The target is a putative zinc ribbon domain-containing protein. Its site combines helices rich in methionine and phenylalanine with loops that mix polar, charged and nonpolar side chains.

Target sequence: MKKYKTCQSCGMPLSKDELGGGTEKDGSKSTKYCSHCYMNGEFTQNITAIEMQKFVQNHMIENMKMPKFIAKFFSRGIPKLERWN

Starting minibinder, 92 residues: NNNSKFQFVDPSGKPASPKRVKTHFQNLIIVQFGKGVRAMKAGKLSTKHVREWRKALLSEMPQLDAKYRRKAEEHLRPVEEELRRRKLRGED

Modelled complex:
């Protein structure tokens, strides 16, 4: 079984999730998705890969003041995550 | 666009607290700094981009909680070392 290091929805590190991962319907912890993205066996919001990519980019640029090229460089992998394929 | 935006939520379904969102993004930033260092060492970043990367690290460090600031300092060292190496070899 493949062990995921990053949330397969948003790219955040799973080991750093304060809640230990998202939740399945039976309450068990997800090994693929973080607690912000996945609850009760379902994704918390129904959005596209592009919308998720834009959300991450915008937060890095606007709230964290990162240069645009860095934000774009590191968010380019989001559409490749398992949720979107 | 239409003010419908993805936002992080807590287990109750309400918007996640500002502190929890900040923690989440601080963890993301440290991971991204690590990825940037690996890309730089693999030759994927121009010297201009490495300078911008250094600038971003220096700008963010005062705003990070102490735990994350120390991790950012660990990433800053190889960035400065690489800039010195490129200068010695004739920069672009």
């Amino acid at each position: 079984m493949k062990k995921y290091k990053t949330c397969q929805s948003c790219g955040m590190p799973l080991s750093k999730d304060e809640l230990g991962g998202g939740t399945e319907k039976d309450g068990s912890k997800s090994t693929k998705y973080c607690s912000h993205c996945y609850m009760n066996g379902e994704f918390t919001q129904n959005i596209t890969a592009i919308e998720m990519q834009k959300f991450v980019q915008n937060h890095m640029i606007e709230n964290m003041k990162m240069p645009k090229f860095i934000a774009k460089f590191f968010s380019r992998g989001i559409p490749k995550l398992e949720r979107w394929n | 666009n239409n003010n419908s935006k993805f936002q992080f939520v807590d287990p109750s379904g309400k918007p996640a607290s500002p502190k929890r969102v900040k923690t989440h993004f601080q963890n993301l930033i440290i991971v991204q700094f690590g990825k940037g260092v690996r890309a730089m060492k693999a030759g994927k970043l121009s010297t201009k981009h490495v300078r911008e990367w250094r600038k971003a690290l220096l700008s963010e460090m005062p705003q990070l909680d102490a735990k994350y600031r120390r991790k950012a300092e660990e990433h800053l060292r190889p960035v400065e070392e690489e800039l010195r190496r490129r200068k010695l070899r004739g920069e672009d």

The binder met this site through an N-terminal loop and, chiefly, its first two helices. Each mutant was made from the incumbent, the best design so far, and compared with it. All structures and changes in binding described here were computed, not measured.

## Mutant 1: G36S+A56R

With G36S+A56R, predicted binding came out weaker than for the incumbent. G36 in helix 1 had no consistent partner, while A56 in helix 2 grazed target P67 and I70. The mutant could not be placed reliably on the target. A long, charged arginine may have suited that nonpolar spot poorly, though G36S could also have contributed.

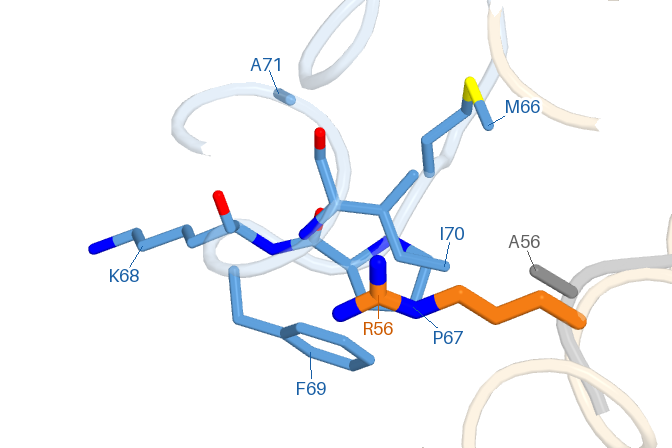
A56R overlaid on the earlier design's pose near target P67 and I70, with the old side chain gray, the new one orange and target residues blue. The close-ups each come from a single predicted structure, whose polar contacts are dashed; the description keeps to bonds found in a majority of the models.

## Mutant 2: D10L+F25W

D10L+F25W impaired predicted binding. Loop residue D10 had only brushed target M39, but F25 in helix 1 had rested against target F55, H59 and M64. No trustworthy arrangement emerged for the mutant. Tryptophan was perhaps too bulky for that space, although its effect was not isolated.

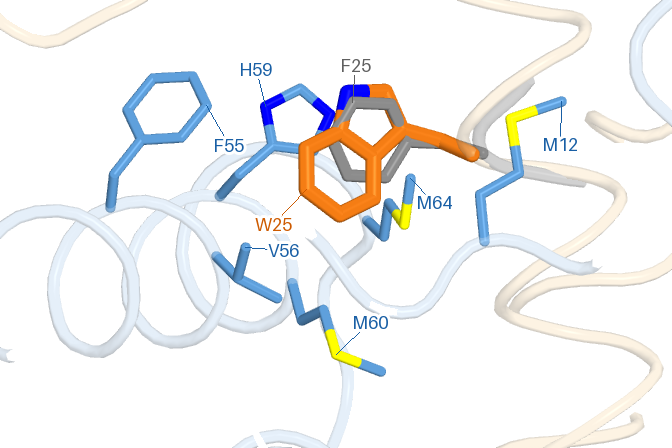
F25W among target F55, V56, H59, M60 and M64.

## Mutant 3: N1Q+R20K

Versus the incumbent, N1Q+R20K was predicted to be the weaker binder. Binder N1 made no lasting contact. R20 in helix 1 had formed a salt bridge with target E18, hydrogen-bonded to S35 and H36, and leaned on L19 and H36. The mutant's placement was uncertain. Lysine keeps the charge but lacks arginine's flat, branched hydrogen-bonding group, which plausibly held this network together.

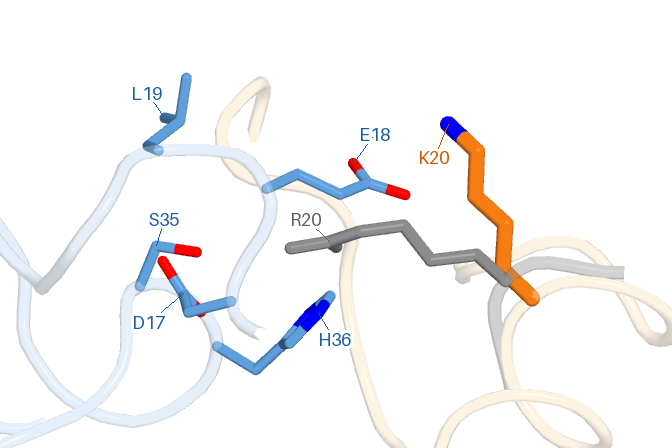
R20K beside target E18, L19, S35 and H36.

## Mutant 4: K5T+F6H

The predicted effect of K5T+F6H was that binding got weaker. In the binder's loop, K5 had skimmed target Q45, while F6 had nestled among Q45, I47, M52 and F55. The new contacts could not be established. The more polar histidine was possibly a poor match for this greasy patch, but the two mutations were not separated.

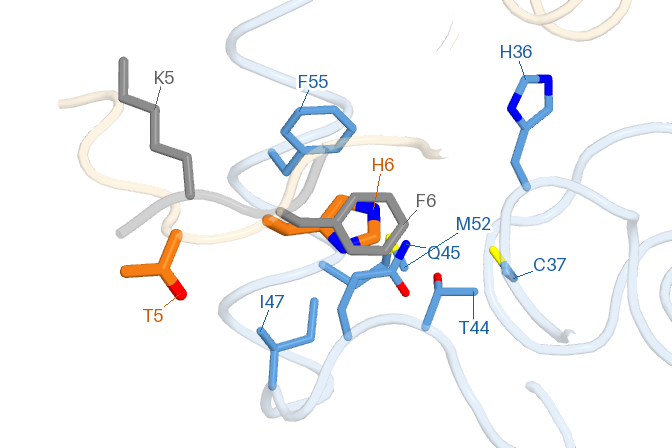
K5T+F6H near target Q45, I47, M52 and F55.

## Mutant 5: N27D

Computationally, the binder carrying N27D bound unfavorably compared with the incumbent. N27 in helix 1 had lain against target P13 and K16, and the mutant had no dependable binding geometry. Aspartate keeps the shape but adds a negative charge and loses a hydrogen-bond donor. A nearby lysine might have welcomed that charge, so the contacts did not explain the loss.

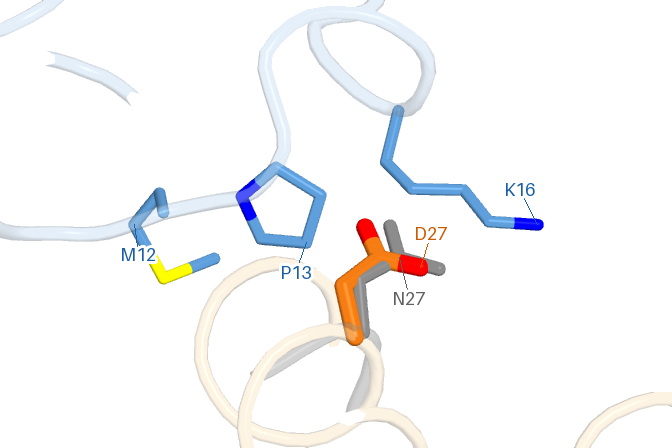
N27D beside target M12, P13 and K16.

## Mutant 6: H24I

The prediction was that H24I left binding about unchanged. Like histidine, isoleucine at this helix 1 position touched target M12 and H36, suggesting that filling the space was sufficient. Binder V9 gained a backbone hydrogen bond to target H36 but left M39. Binder R20 lost its hydrogen bond to target S35, and binder T23 its contact with target E18. The starting design remained the incumbent.

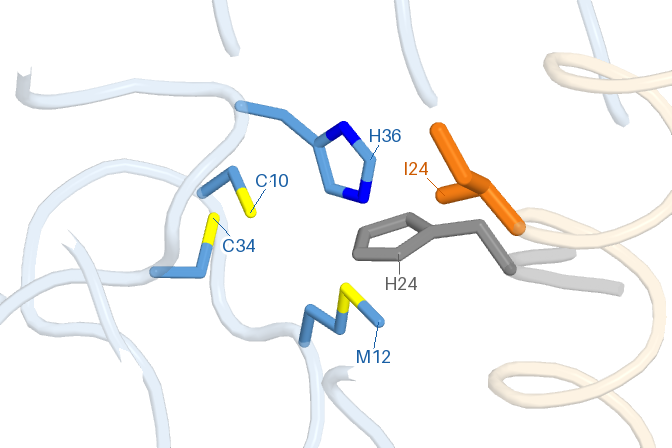
H24I near target C10, M12, C34 and H36.

## Mutant 7: N27Q+E60L

With N27Q+E60L, modelled binding came out about equal to the incumbent's. Binder Q27 stayed against target P13 and K16 and added a hydrogen bond to the K16 backbone. In helix 2, L60 retained glutamate's contact with target M64 and also reached M66. Losses elsewhere, between binder R20 and target L19 and between binder T23 and target E18, may have offset these gains. Neither mutation was kept.

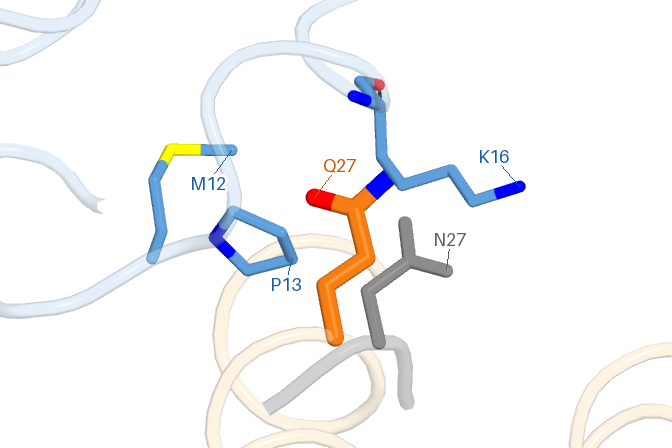
N27Q beside target M12, P13 and K16.

## Mutant 8: F33I+H49N

F33I+H49N impaired computed binding. F33 in helix 1 had met target M66, and H49 in helix 2 had met target F69. The mutant complex was too uncertain to read. Both mutations replaced a ring with a smaller side chain, so either could have reduced coverage of this nonpolar surface.

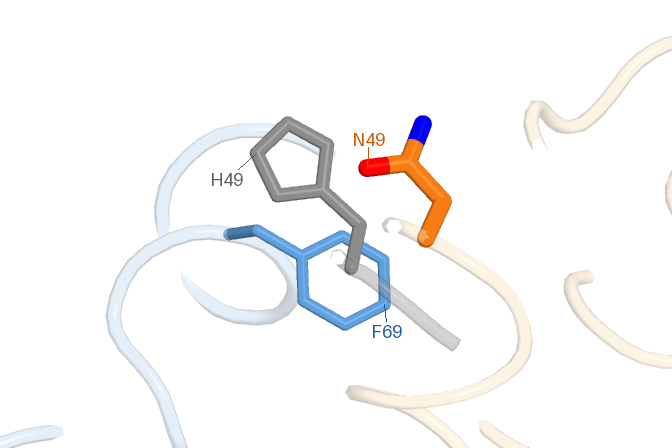
H49N next to target F69.

## Mutant 9: K5I+F8V

Versus the incumbent, K5I+F8V was expected to bind more weakly. Binder K5 had hardly engaged target Q45, whereas F8, in the same loop, had pressed against target H36 and F55. No reliable placement was found. Valine may have been too short to span those two rings, though a cost from K5I could not be excluded.

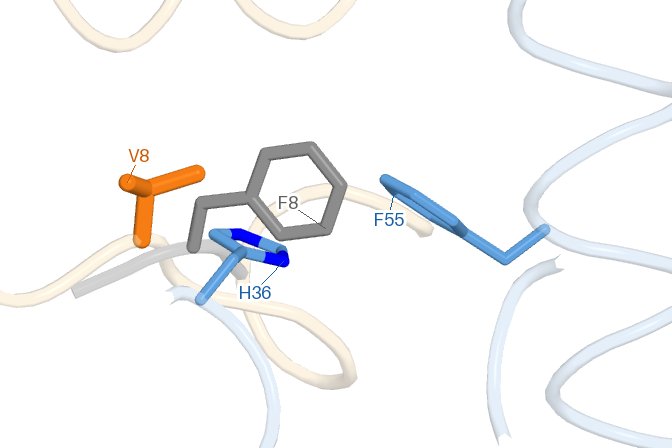
F8V near target H36 and F55.

## Mutant 10: E60V

The predicted effect of E60V was that binding got much stronger. Binder position 60 shifted its contact from target M64 to M66. Around it, binder S59 gained a hydrogen bond to the backbone of target K65, binder Q63 reached target M64, and binder I29 reached target M60.

Removing a charge beside methionines probably helped, yet leucine had also done that, alongside N27Q, without a net gain. Valine's compact shape may therefore have let helix 2 settle more closely. This mutant became the incumbent.

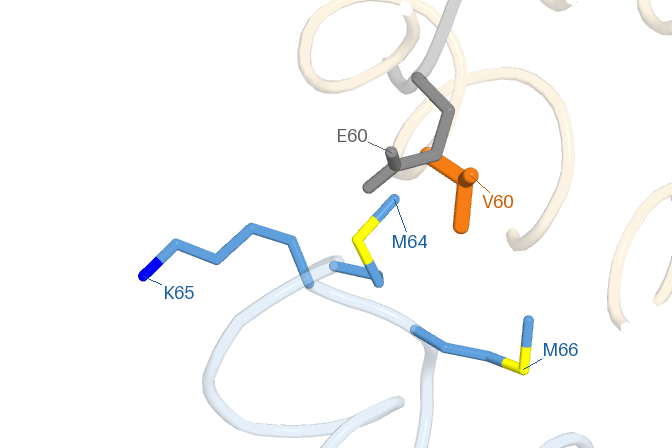
E60V beside target M64, K65 and M66.

## Mutant 11: V31Y+H49F

Computationally, the binder carrying V31Y+H49F bound favorably compared with the incumbent. In helix 1, Y31 kept valine's contact with target P13 and extended to T6, while nearby L28 gained target G11. Binder F49 covered target F69, I70 and F73, where histidine had met only F69. Either new ring could have helped by burying more surface, and both were carried forward.

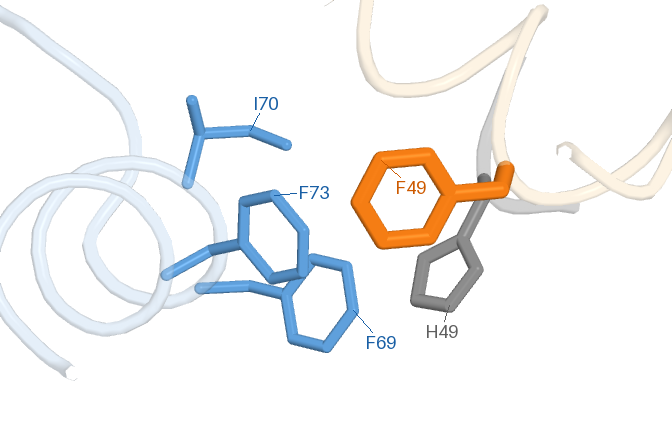
H49F near target F69, I70 and F73.

## Mutant 12: F25S+F33L

The prediction was that F25S+F33L greatly weakened binding. Binder F25 had sat against target F55, V56 and H59, but serine only grazed H59, N63 and M64. Binder L33 held on to target F74 and lost M66. Hydrogen bonds from binder H24 to target H36 and from binder S59 to target K65 also disappeared. Removing both rings probably left the hydrophobic interface underfilled, although each mutation's share was unknown.

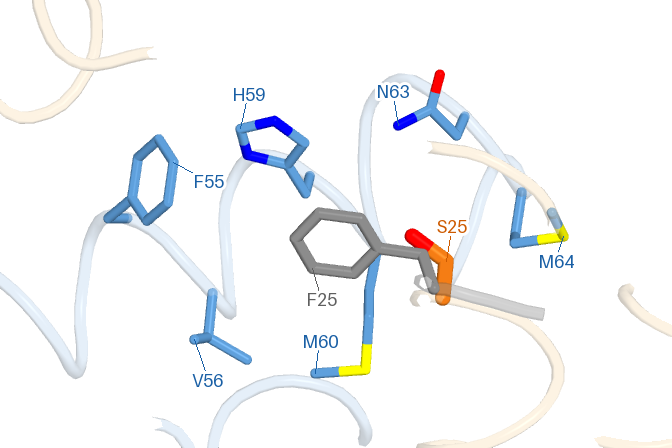
F25S among target F55, V56, H59, N63 and M64.

## Mutant 13: F6M+W53V

With F6M+W53V, predicted binding came out stronger than for the incumbent. Binder M6 retained target Q45, I47 and F55 and regained M52, while its neighbor Q7 recovered a backbone hydrogen bond to target Q45. In helix 2, W53 had covered target I70, F73 and F74, whereas valine scarcely reached I70.

Flexible methionine may have fitted the loop's patch better, or removing tryptophan may have eased crowding. The contacts could not settle which, and both mutations entered the incumbent.

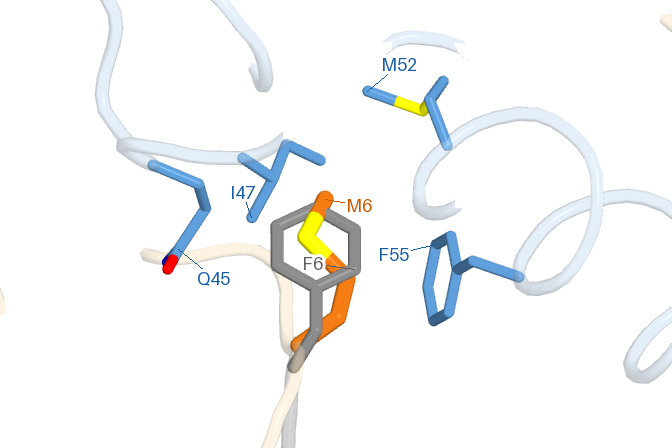
F6M among target Q45, I47, M52 and F55.

## Mutant 14: V9L+Q32G

V9L+Q32G did not appreciably move predicted binding. Loop residue V9 had rested on target M39 and T44, while leucine made only glancing contact with these, S35 and H36. In helix 1, glycine gave up most of Q32's contact with target F74. Neither original contact seemed essential, and the incumbent stayed.

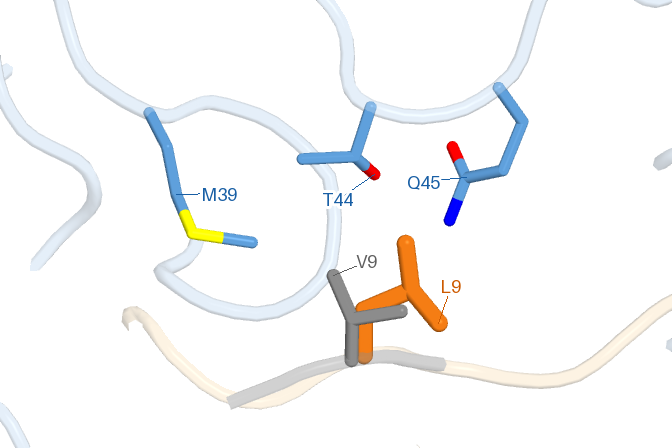
V9L near target M39, T44 and Q45.

## Mutant 15: A56S

Versus the incumbent, A56S was predicted to be about as good a binder. Serine occupied alanine's place against target P67 and I70. Its small hydroxyl was apparently tolerated without adding a useful interaction, and the mutation was not adopted.

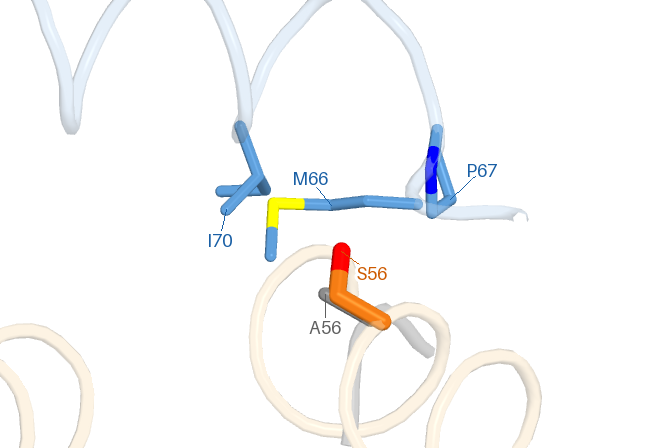
A56S beside target M66, P67 and I70.

## Mutant 16: V9K+E52S

The expected effect of V9K+E52S was that binding got neither stronger nor weaker. Binder K9 brushed target S35, H36 and M39, replacing valine's firmer contact with M39 and T44. Binder S52 met target F69 and I70 as glutamate had. Both positions seemed tolerant of changes in size and charge, and neither mutation was kept.

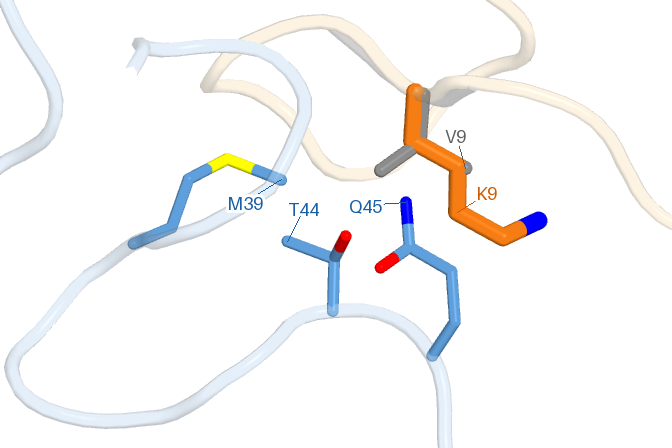
V9K near target M39, T44 and Q45.

## The final design

The best design carried F6M+V31Y+H49F+W53V+E60V. It had a confidently modelled interface and was predicted to bind far better than the start.

Final sequence: NNNSKMQFVDPSGKPASPKRVKTHFQNLIIYQFGKGVRAMKAGKLSTKFVREVRKALLSVMPQLDAKYRRKAEEHLRPVEEELRRRKLRGED

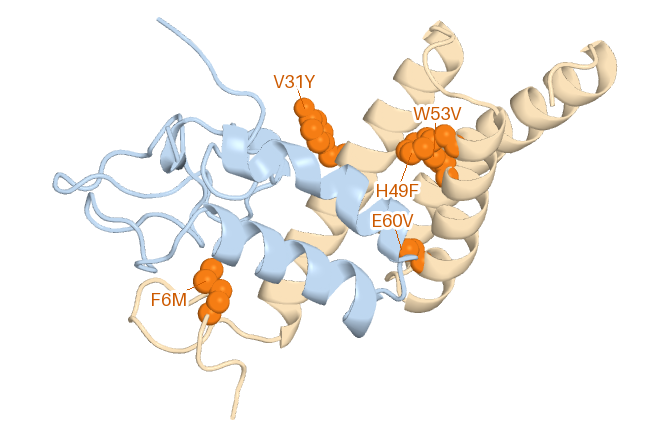
The whole final complex, with the target pale blue, the binder pale orange and side chains that differ from the start as orange spheres.

## What this target wants

The predictions favored nonpolar side chains sized to the target's methionine- and phenylalanine-rich surface. The clearest case was valine at binder position 60, beside target M66. Paired mutations also supported keeping binder F8, F25 and F33, adding aromatic Y31 with F49, and combining flexible M6 with a smaller V53. Facing the target's loops, they favored binder R20, with its salt bridge and hydrogen bonds, and a neutral amide at position 27.

Binder positions 9, 24, 32 and 52 tolerated the substitutions tried, and position 56 accepted alanine or serine. The predictions argued against aspartate at 27. Less certainly, because the mutations came in pairs, they also disfavored histidine at 6, lysine at 20, arginine at 56, a larger or much smaller residue at 25, and loss of the ring at 8, 33 or 49.